# Fitting a nanobody to a glutaredoxin family protein

The target is a glutaredoxin family protein from Mycobacteriales. The site centres on a strand and the loop after it, where a tryptophan sits beside several acidic residues.

Target sequence: MFPFRTSRSRKAPQAHASPGSSPDQPSGGHAVTLLTRASCGSCARVLEQIRPVVDGAGATLEVVDVESPSAFPGAAAEFGDRVPVVLVDGAEFACWEVDNEDLAAALGAAK

Starting nanobody sequence: QVQLVESGGGLVQAGGSLRLSCTASGRTLSDYNVAWFRQAPGKEREFLATVSPRRGRTYYMDSVKGRFTISRDKGKNTVYLQMDSLKPEDTAVYYCTAVRLGPRVEQYWGQGTQVTVSS

Predicted complex (target, then binder):
Amino acid sequence: MFPFRTSRSRKAPQAHASPGSSPDQPSGGHAVTLLTRASCGSCARVLEQIRPVVDGAGATLEVVDVESPSAFPGAAAEFGDRVPVVLVDGAEFACWEVDNEDLAAALGAAK
Amino acid sequence: QVQLVESGGGLVQAGGSLRLSCTASGRTLSDYNVAWFRQAPGKEREFLATVSPRRGRTYYMDSVKGRFTISRDKGKNTVYLQMDSLKPEDTAVYYCTAVRLGPRVEQYWGQGTQVTVSS
């Protein structure tokens, strides 16, 4: 029997198998993740669409294939029908299409 | 909860047109990303087109761009897929899906409507 620090139980330490999470970044340093899968015909187009906005904002961009062995557990089940999915700082920002003006605004705001 | 009902499918000759409807009950679709998918027998479900919430921006796969048009009718709480210049390769079950992003993502699917394009 072990007490937890918060009023709610933490989930079991299921592996957040996402490597390379940066804890802090310089001003304007959001983290953008594009979730993809091999059968996704629009994923490459969305990647090229958002790349200039992400680069221009000084944000990082990671592309994750949800069916890859290195993807976090359950990624294909959670996101596979919605790819391409854009996450900003781990939160789902858009699926299927992205408005570049909205993305730029989100990446210009402080974390 | 949101229920989605597709309609407007049927048999049409190649070169013809159909308009599919995706009508929601429960909540307004204007807060949702709405997309059309299709699935032919033995194939994976294929994304076709989407319309964004509020601003109504659209995106199309190249295979349907110029032939298919997605649009909203807010007064009828309905999203349409106008399908022109139909080909036998467009034969499939067509599904709509609606997604609202937020602290919990909501996603709903319709039951599908059959489109058959004869040569």

All structures and binding effects described here are predicted by computation, not measured. Numbering runs sequentially along each chain and follows no antibody scheme.

At the start, target W96 is surrounded by side chains from the binder's framework and its binding loops, CDR1, CDR2 and CDR3. Each round makes one or more replacements in the parent, the best design so far, and is compared with it.

## Around the target's tryptophan and its neighbours

What happens when T97N puts an amide into the binder's CDR3? The design ranks worse, and the parent stays. Binder T97 rests against target W96, whereas the variant cannot be placed reliably on the target. Asparagine is more polar and lacks threonine's methyl group, so it may suit the tryptophan ring less well.

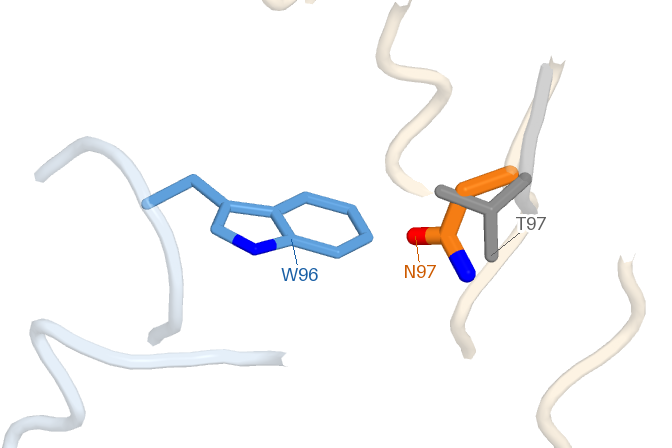
T97N is overlaid on the parent's pose near target W96, with the old side chain gray, the new one orange and the target blue. Throughout, dashed lines are the polar contacts of just the one model drawn; some don't hold up in repeat predictions, and the text doesn't count them.

How do S52T in CDR2 and Y108R in CDR3 fare together? The predicted effect is positive, and this becomes the parent. Binder S52 only grazes target E97, while T52, with an extra methyl, sits against it. Position 108 makes no lasting contact before or after. Binder R57 also leaves target D99 for E97 and a hydrogen bond with Q49, nearing the target's positive R45, and binder T50 loses touch with E97. The changes cluster in CDR2, but neither replacement can be credited alone.

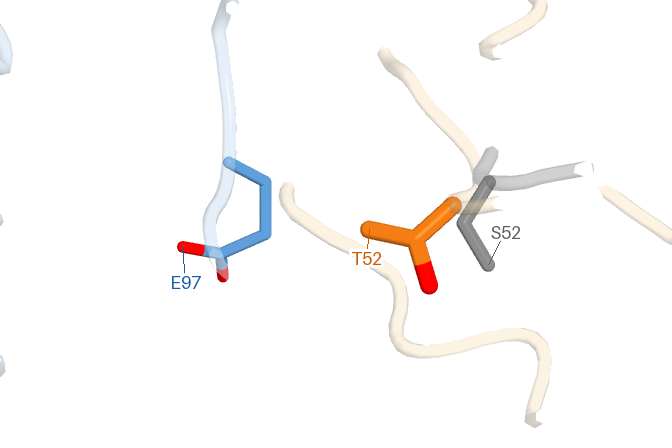
S52T is shown beside target E97.

What about pairing T50N in CDR2 with T97S in CDR3? This is expected to be a weaker binder and is set aside. Both threonines lie against target W96 in the parent, and no dependable binding arrangement emerges without them. Each replacement removes a methyl group, which may thin the nonpolar lining around the ring.

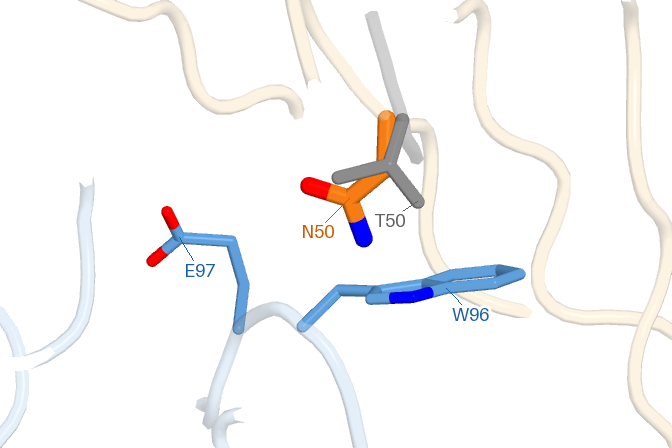
T50N is shown with target W96 and E97.

What does an aromatic ring do in CDR1, with A35F? The design ranks far worse. The binder's small A35 already touches target W96, and the variant has no convincing position on the target. Aromatic rings often pair well, but here phenylalanine probably claims space that the tryptophan needs.

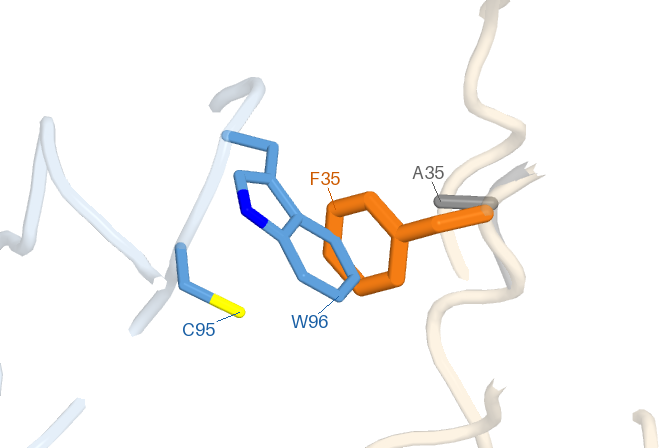
A35F is overlaid on the parent's pose near target C95 and W96.

## CDR3 and the edge of the site

What follows when T52S restores the original serine alongside V105G in CDR3? The predicted effect is negative, so the parent stands. Binder T52 leans on target E97 and binder V105 on target E92, and neither smaller residue maintains its contact. Binder R57 also loses its hydrogen bond to target Q49, and binder L101 parts from target F93. Reduced packing plausibly outweighs the contacts gained elsewhere.

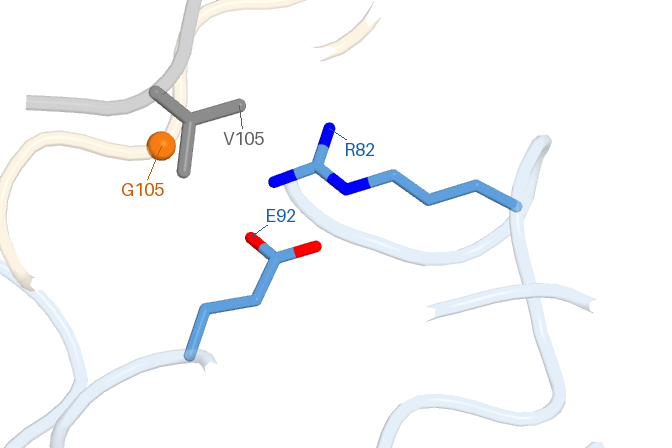
V105G is shown with target R82 and E92.

How does a negative charge in CDR3, from Q107D, affect the design? It ranks better and becomes the parent. Binder Q107 lies against target R82, while D107 only brushes target S7 and R82, so direct contacts do not explain the gain. Attraction to the target's nearby arginines is one possibility.

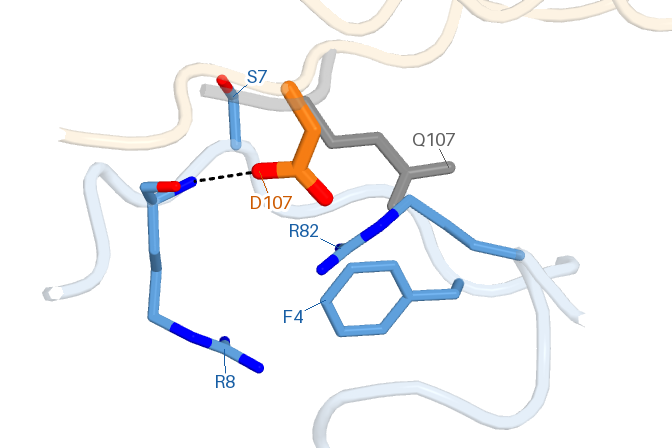
Q107D is shown near target F4, S7, R8 and R82, with the old binder overlaid on the new pose.

What if G102D and E106N move a negative charge along the same loop? The result is expected to be a much weaker binder and is dropped. Neither original residue holds a contact with the target, and the variant's placement is uncertain, so the contacts offer no explanation. Glycine allows unusual backbone angles, and its loss might alter the loop's shape.

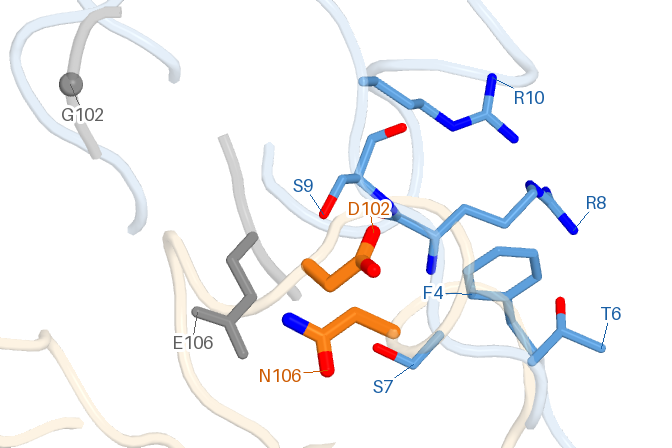
G102D and E106N are overlaid on the parent's pose near target F4 and T6 through R10.

How does proline fare in this loop, with D107P? The design ranks far worse, and D107 stays. The aspartate only skims target S7 and R82, yet the variant yields no trustworthy complex. Proline removes the charge, restricts the backbone and lacks a backbone hydrogen-bond donor, any of which could matter.

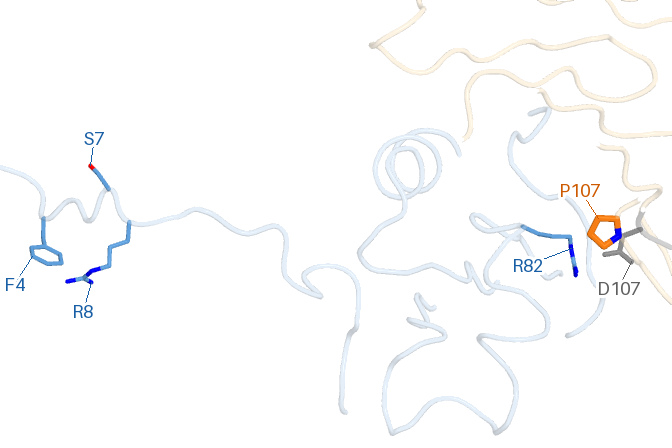
D107P is shown with target F4, S7, R8 and R82.

## CDR1 and the target's strand

What comes of combining N33L in CDR1 with R55P in CDR2? The predicted effect is strongly negative. In the parent, binder N33 touches target C95 and W96, and binder R55 forms salt bridges with target D99, E101 and D102. The variant cannot be positioned with confidence. Losing the charge pairing is a likely cause, though this round cannot separate the replacements.

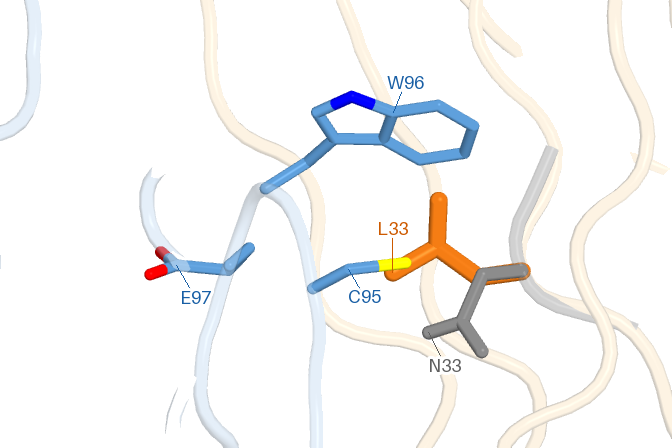
N33L is overlaid on the parent's pose near target C95, W96 and E97.

What happens with an acid at binder position 35, A35D? This ranks far worse, leaving the parent unchanged. Alanine offers target W96 a small nonpolar surface, and with aspartate no reliable fit is found. Burying a charge against the ring would mean stripping away its water, which is probably costly.

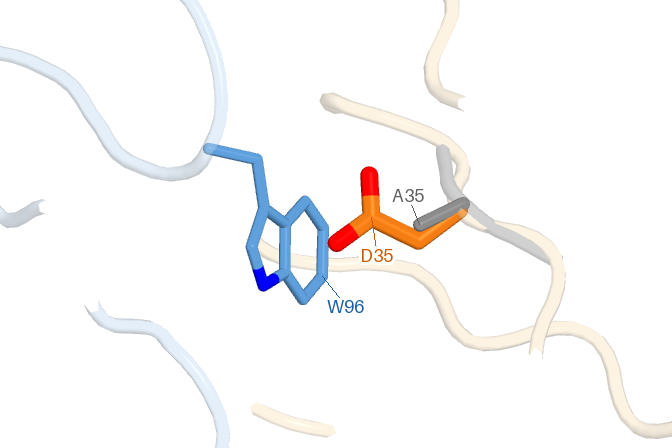
A35D is overlaid on the parent's pose beside target W96.

How do N33Q in CDR1 and L101F in CDR3 work together? The design is expected to be a stronger binder and becomes the parent. Binder Q33 keeps the contact with target W96, and its longer side chain hydrogen bonds to the backbone of target C95. Binder F101 covers target E92, F93 and A94, as leucine does, and extends to C95. Elsewhere, binder R55 settles against target E101, while binder V99 leaves target R82. Both replacements appear to suit the strand, although their shares of the gain are unknown.

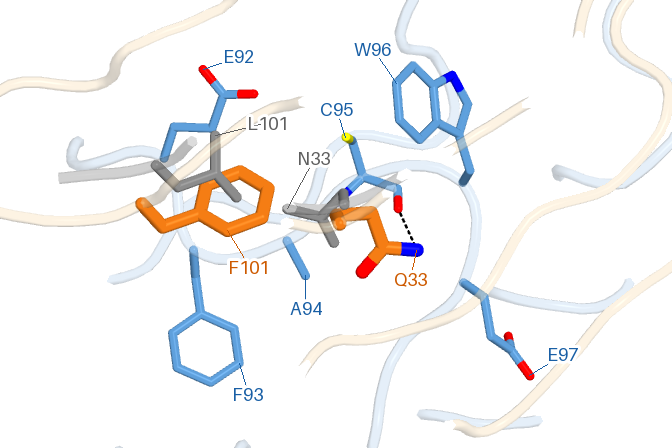
L101F and N33Q are shown along target E92 through E97.

## CDR2 and the acidic stretch

What do Y59R in CDR2 and V99M in CDR3 bring? The predicted effect is large and negative. Binder Y59 contacts target S42, R45 and E97, whereas R59 puts a positive charge close to the like charge of target R45. Binder M99 meets target R82 in place of valine's partners, C95 and W96. The whole binder shifts, and its T97 loses target W96. Repulsion and a disturbed tryptophan pocket may both contribute.

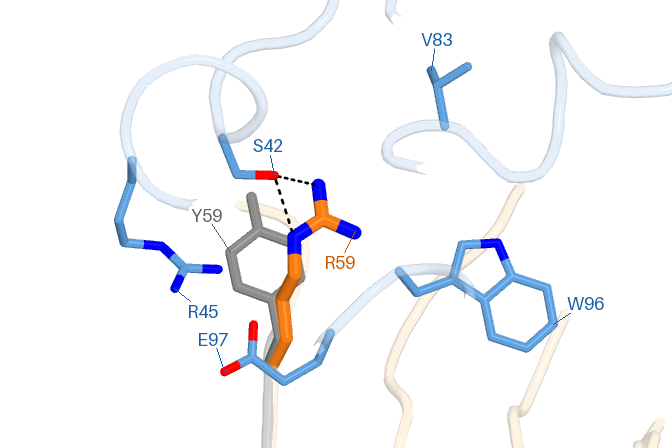
Y59R is shown near target S42, R45, V83, W96 and E97, with the old binder overlaid on the new pose.

Where does A35L combined with T52S land? It ranks far worse than the parent. Binder A35 and T52 touch target W96 and E97 respectively, and the variant has no well-defined binding position. Leucine is nonpolar but bulky, so crowding is plausible, as with phenylalanine, though T52S may add to the loss.

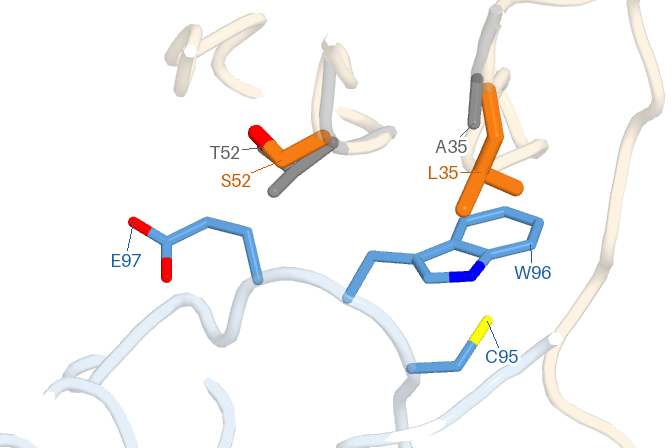
A35L and T52S are overlaid on the parent's pose near target C95, W96 and E97.

What happens when R55I exchanges a charged side chain in CDR2 for a nonpolar one? This is expected to be a far weaker binder, so R55 stays. The salt bridges to target D99, E101 and D102 disappear, and isoleucine scarcely reaches D99. Because the replacement comes alone, it is good evidence that this acidic patch favors a long, positive partner.

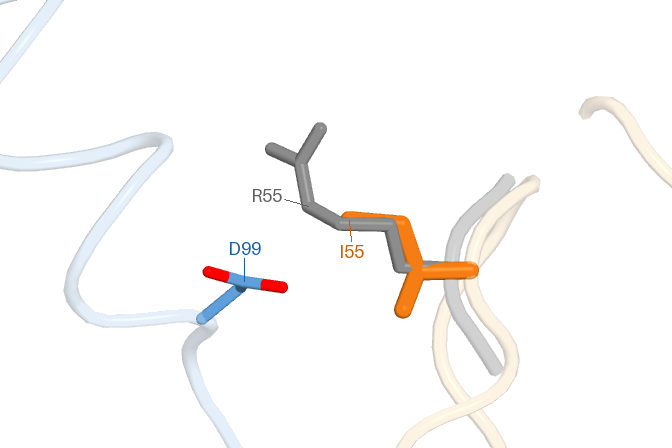
R55I is shown near target D99, with the old binder overlaid on the new pose.

And how does the design respond to R57G in the same loop? It ranks worse, and the parent is kept. Binder R57 forms a salt bridge with target E97 and a hydrogen bond with target Q49, despite sitting near target R45. Glycine holds no contact, which suggests that the arginine's interactions are worth more than relief from the neighbouring positive charge.

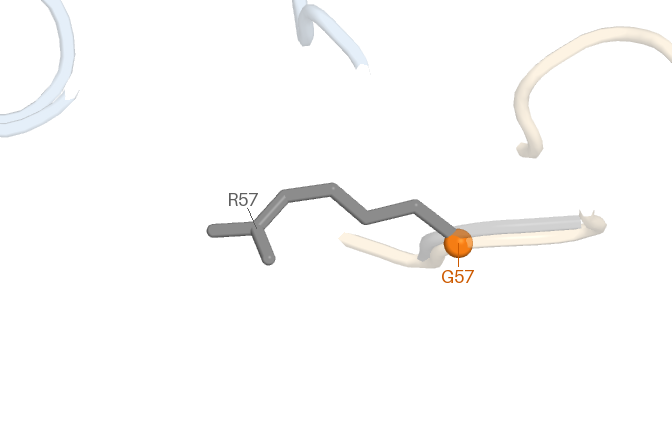
R57G is shown with the old binder overlaid on the new pose and no target residue near enough to draw.

What does Y59S do, trading a ring in CDR2 for a short polar side chain? The predicted effect is positive, and the replacement is carried forward. Binder S59 gives up tyrosine's contacts with target S42 and R45, but stays against target E97 and gains a hydrogen bond to it. A well-placed hydroxyl seems more useful here than a broad surface.

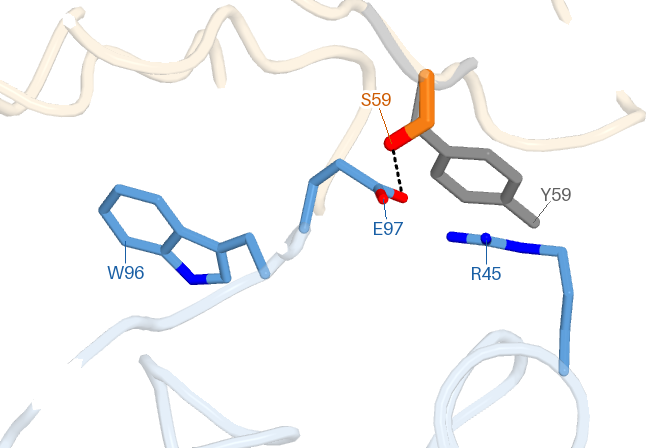
Y59S is shown near target R45, W96 and E97, with the old binder overlaid on the new pose.

How do larger nonpolar side chains fare, with T52L in CDR2 and V105F in CDR3? The design ranks worse and is not kept. Binder L52 reaches beyond target E97 to V98 and D99. However, the parent's V105 rests on target E92 and shares a backbone hydrogen bond with target R8, while F105 makes only glancing contact with target R10, R82 and E92. Binder V99 also loses target C95. The losses in CDR3 may outweigh the added contact in CDR2.

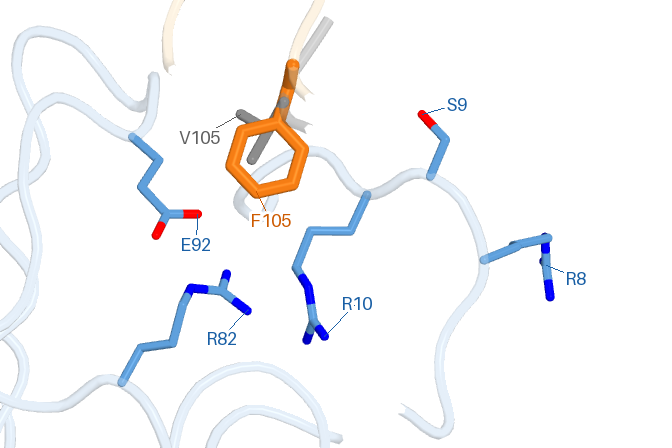
V105F is shown with target R8, S9, R10, R82 and E92.

## The whole interface

The best design carries N33Q, S52T, Y59S, L101F, Q107D and Y108R. It ranks far better than the start, and its interface is predicted with confidence.

Final nanobody sequence: QVQLVESGGGLVQAGGSLRLSCTASGRTLSDYQVAWFRQAPGKEREFLATVTPRRGRTSYMDSVKGRFTISRDKGKNTVYLQMDSLKPEDTAVYYCTAVRFGPRVEDRWGQGTQVTVSS

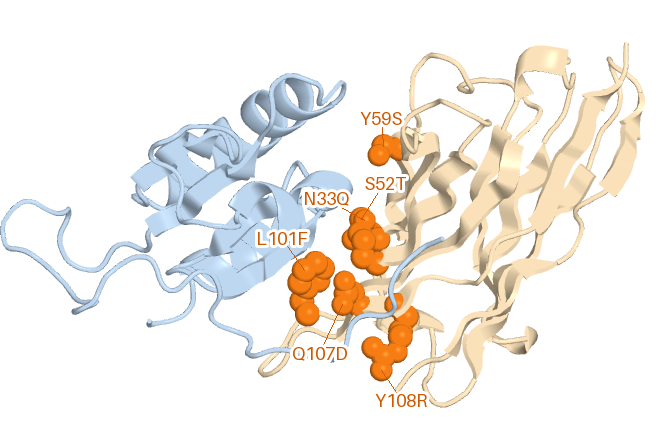
The final complex shows the target in pale blue and the binder in pale orange, with side chains that differ from the start as orange spheres.

The predictions favor a close-fitting pocket for target W96, lined by binder Q33, A35, F37, F47, T50, T97 and V99. Position 35 does best small and nonpolar, and designs retaining the threonines at 50 and 97 outrank the alternatives tried. Along the target's strand, the favored pair is a long amide at binder position 33 and an aromatic ring at 101.

Facing the acidic stretch, the predictions favor arginine at binder positions 55 and 57, especially 55, with threonine at 52 and a small hydrogen-bond donor at 59 beside target E97. At the edge of CDR3, they favor compact valine at 105 and aspartate at 107, although the reason for the aspartate's benefit is uncertain.

The changes they disfavor are bulk or negative charge at binder position 35, proline at 107, and removal of R55 or R57. Arginine at 59, near target R45, and loss of the binder's G102 also call for caution, though each is tested only alongside another replacement.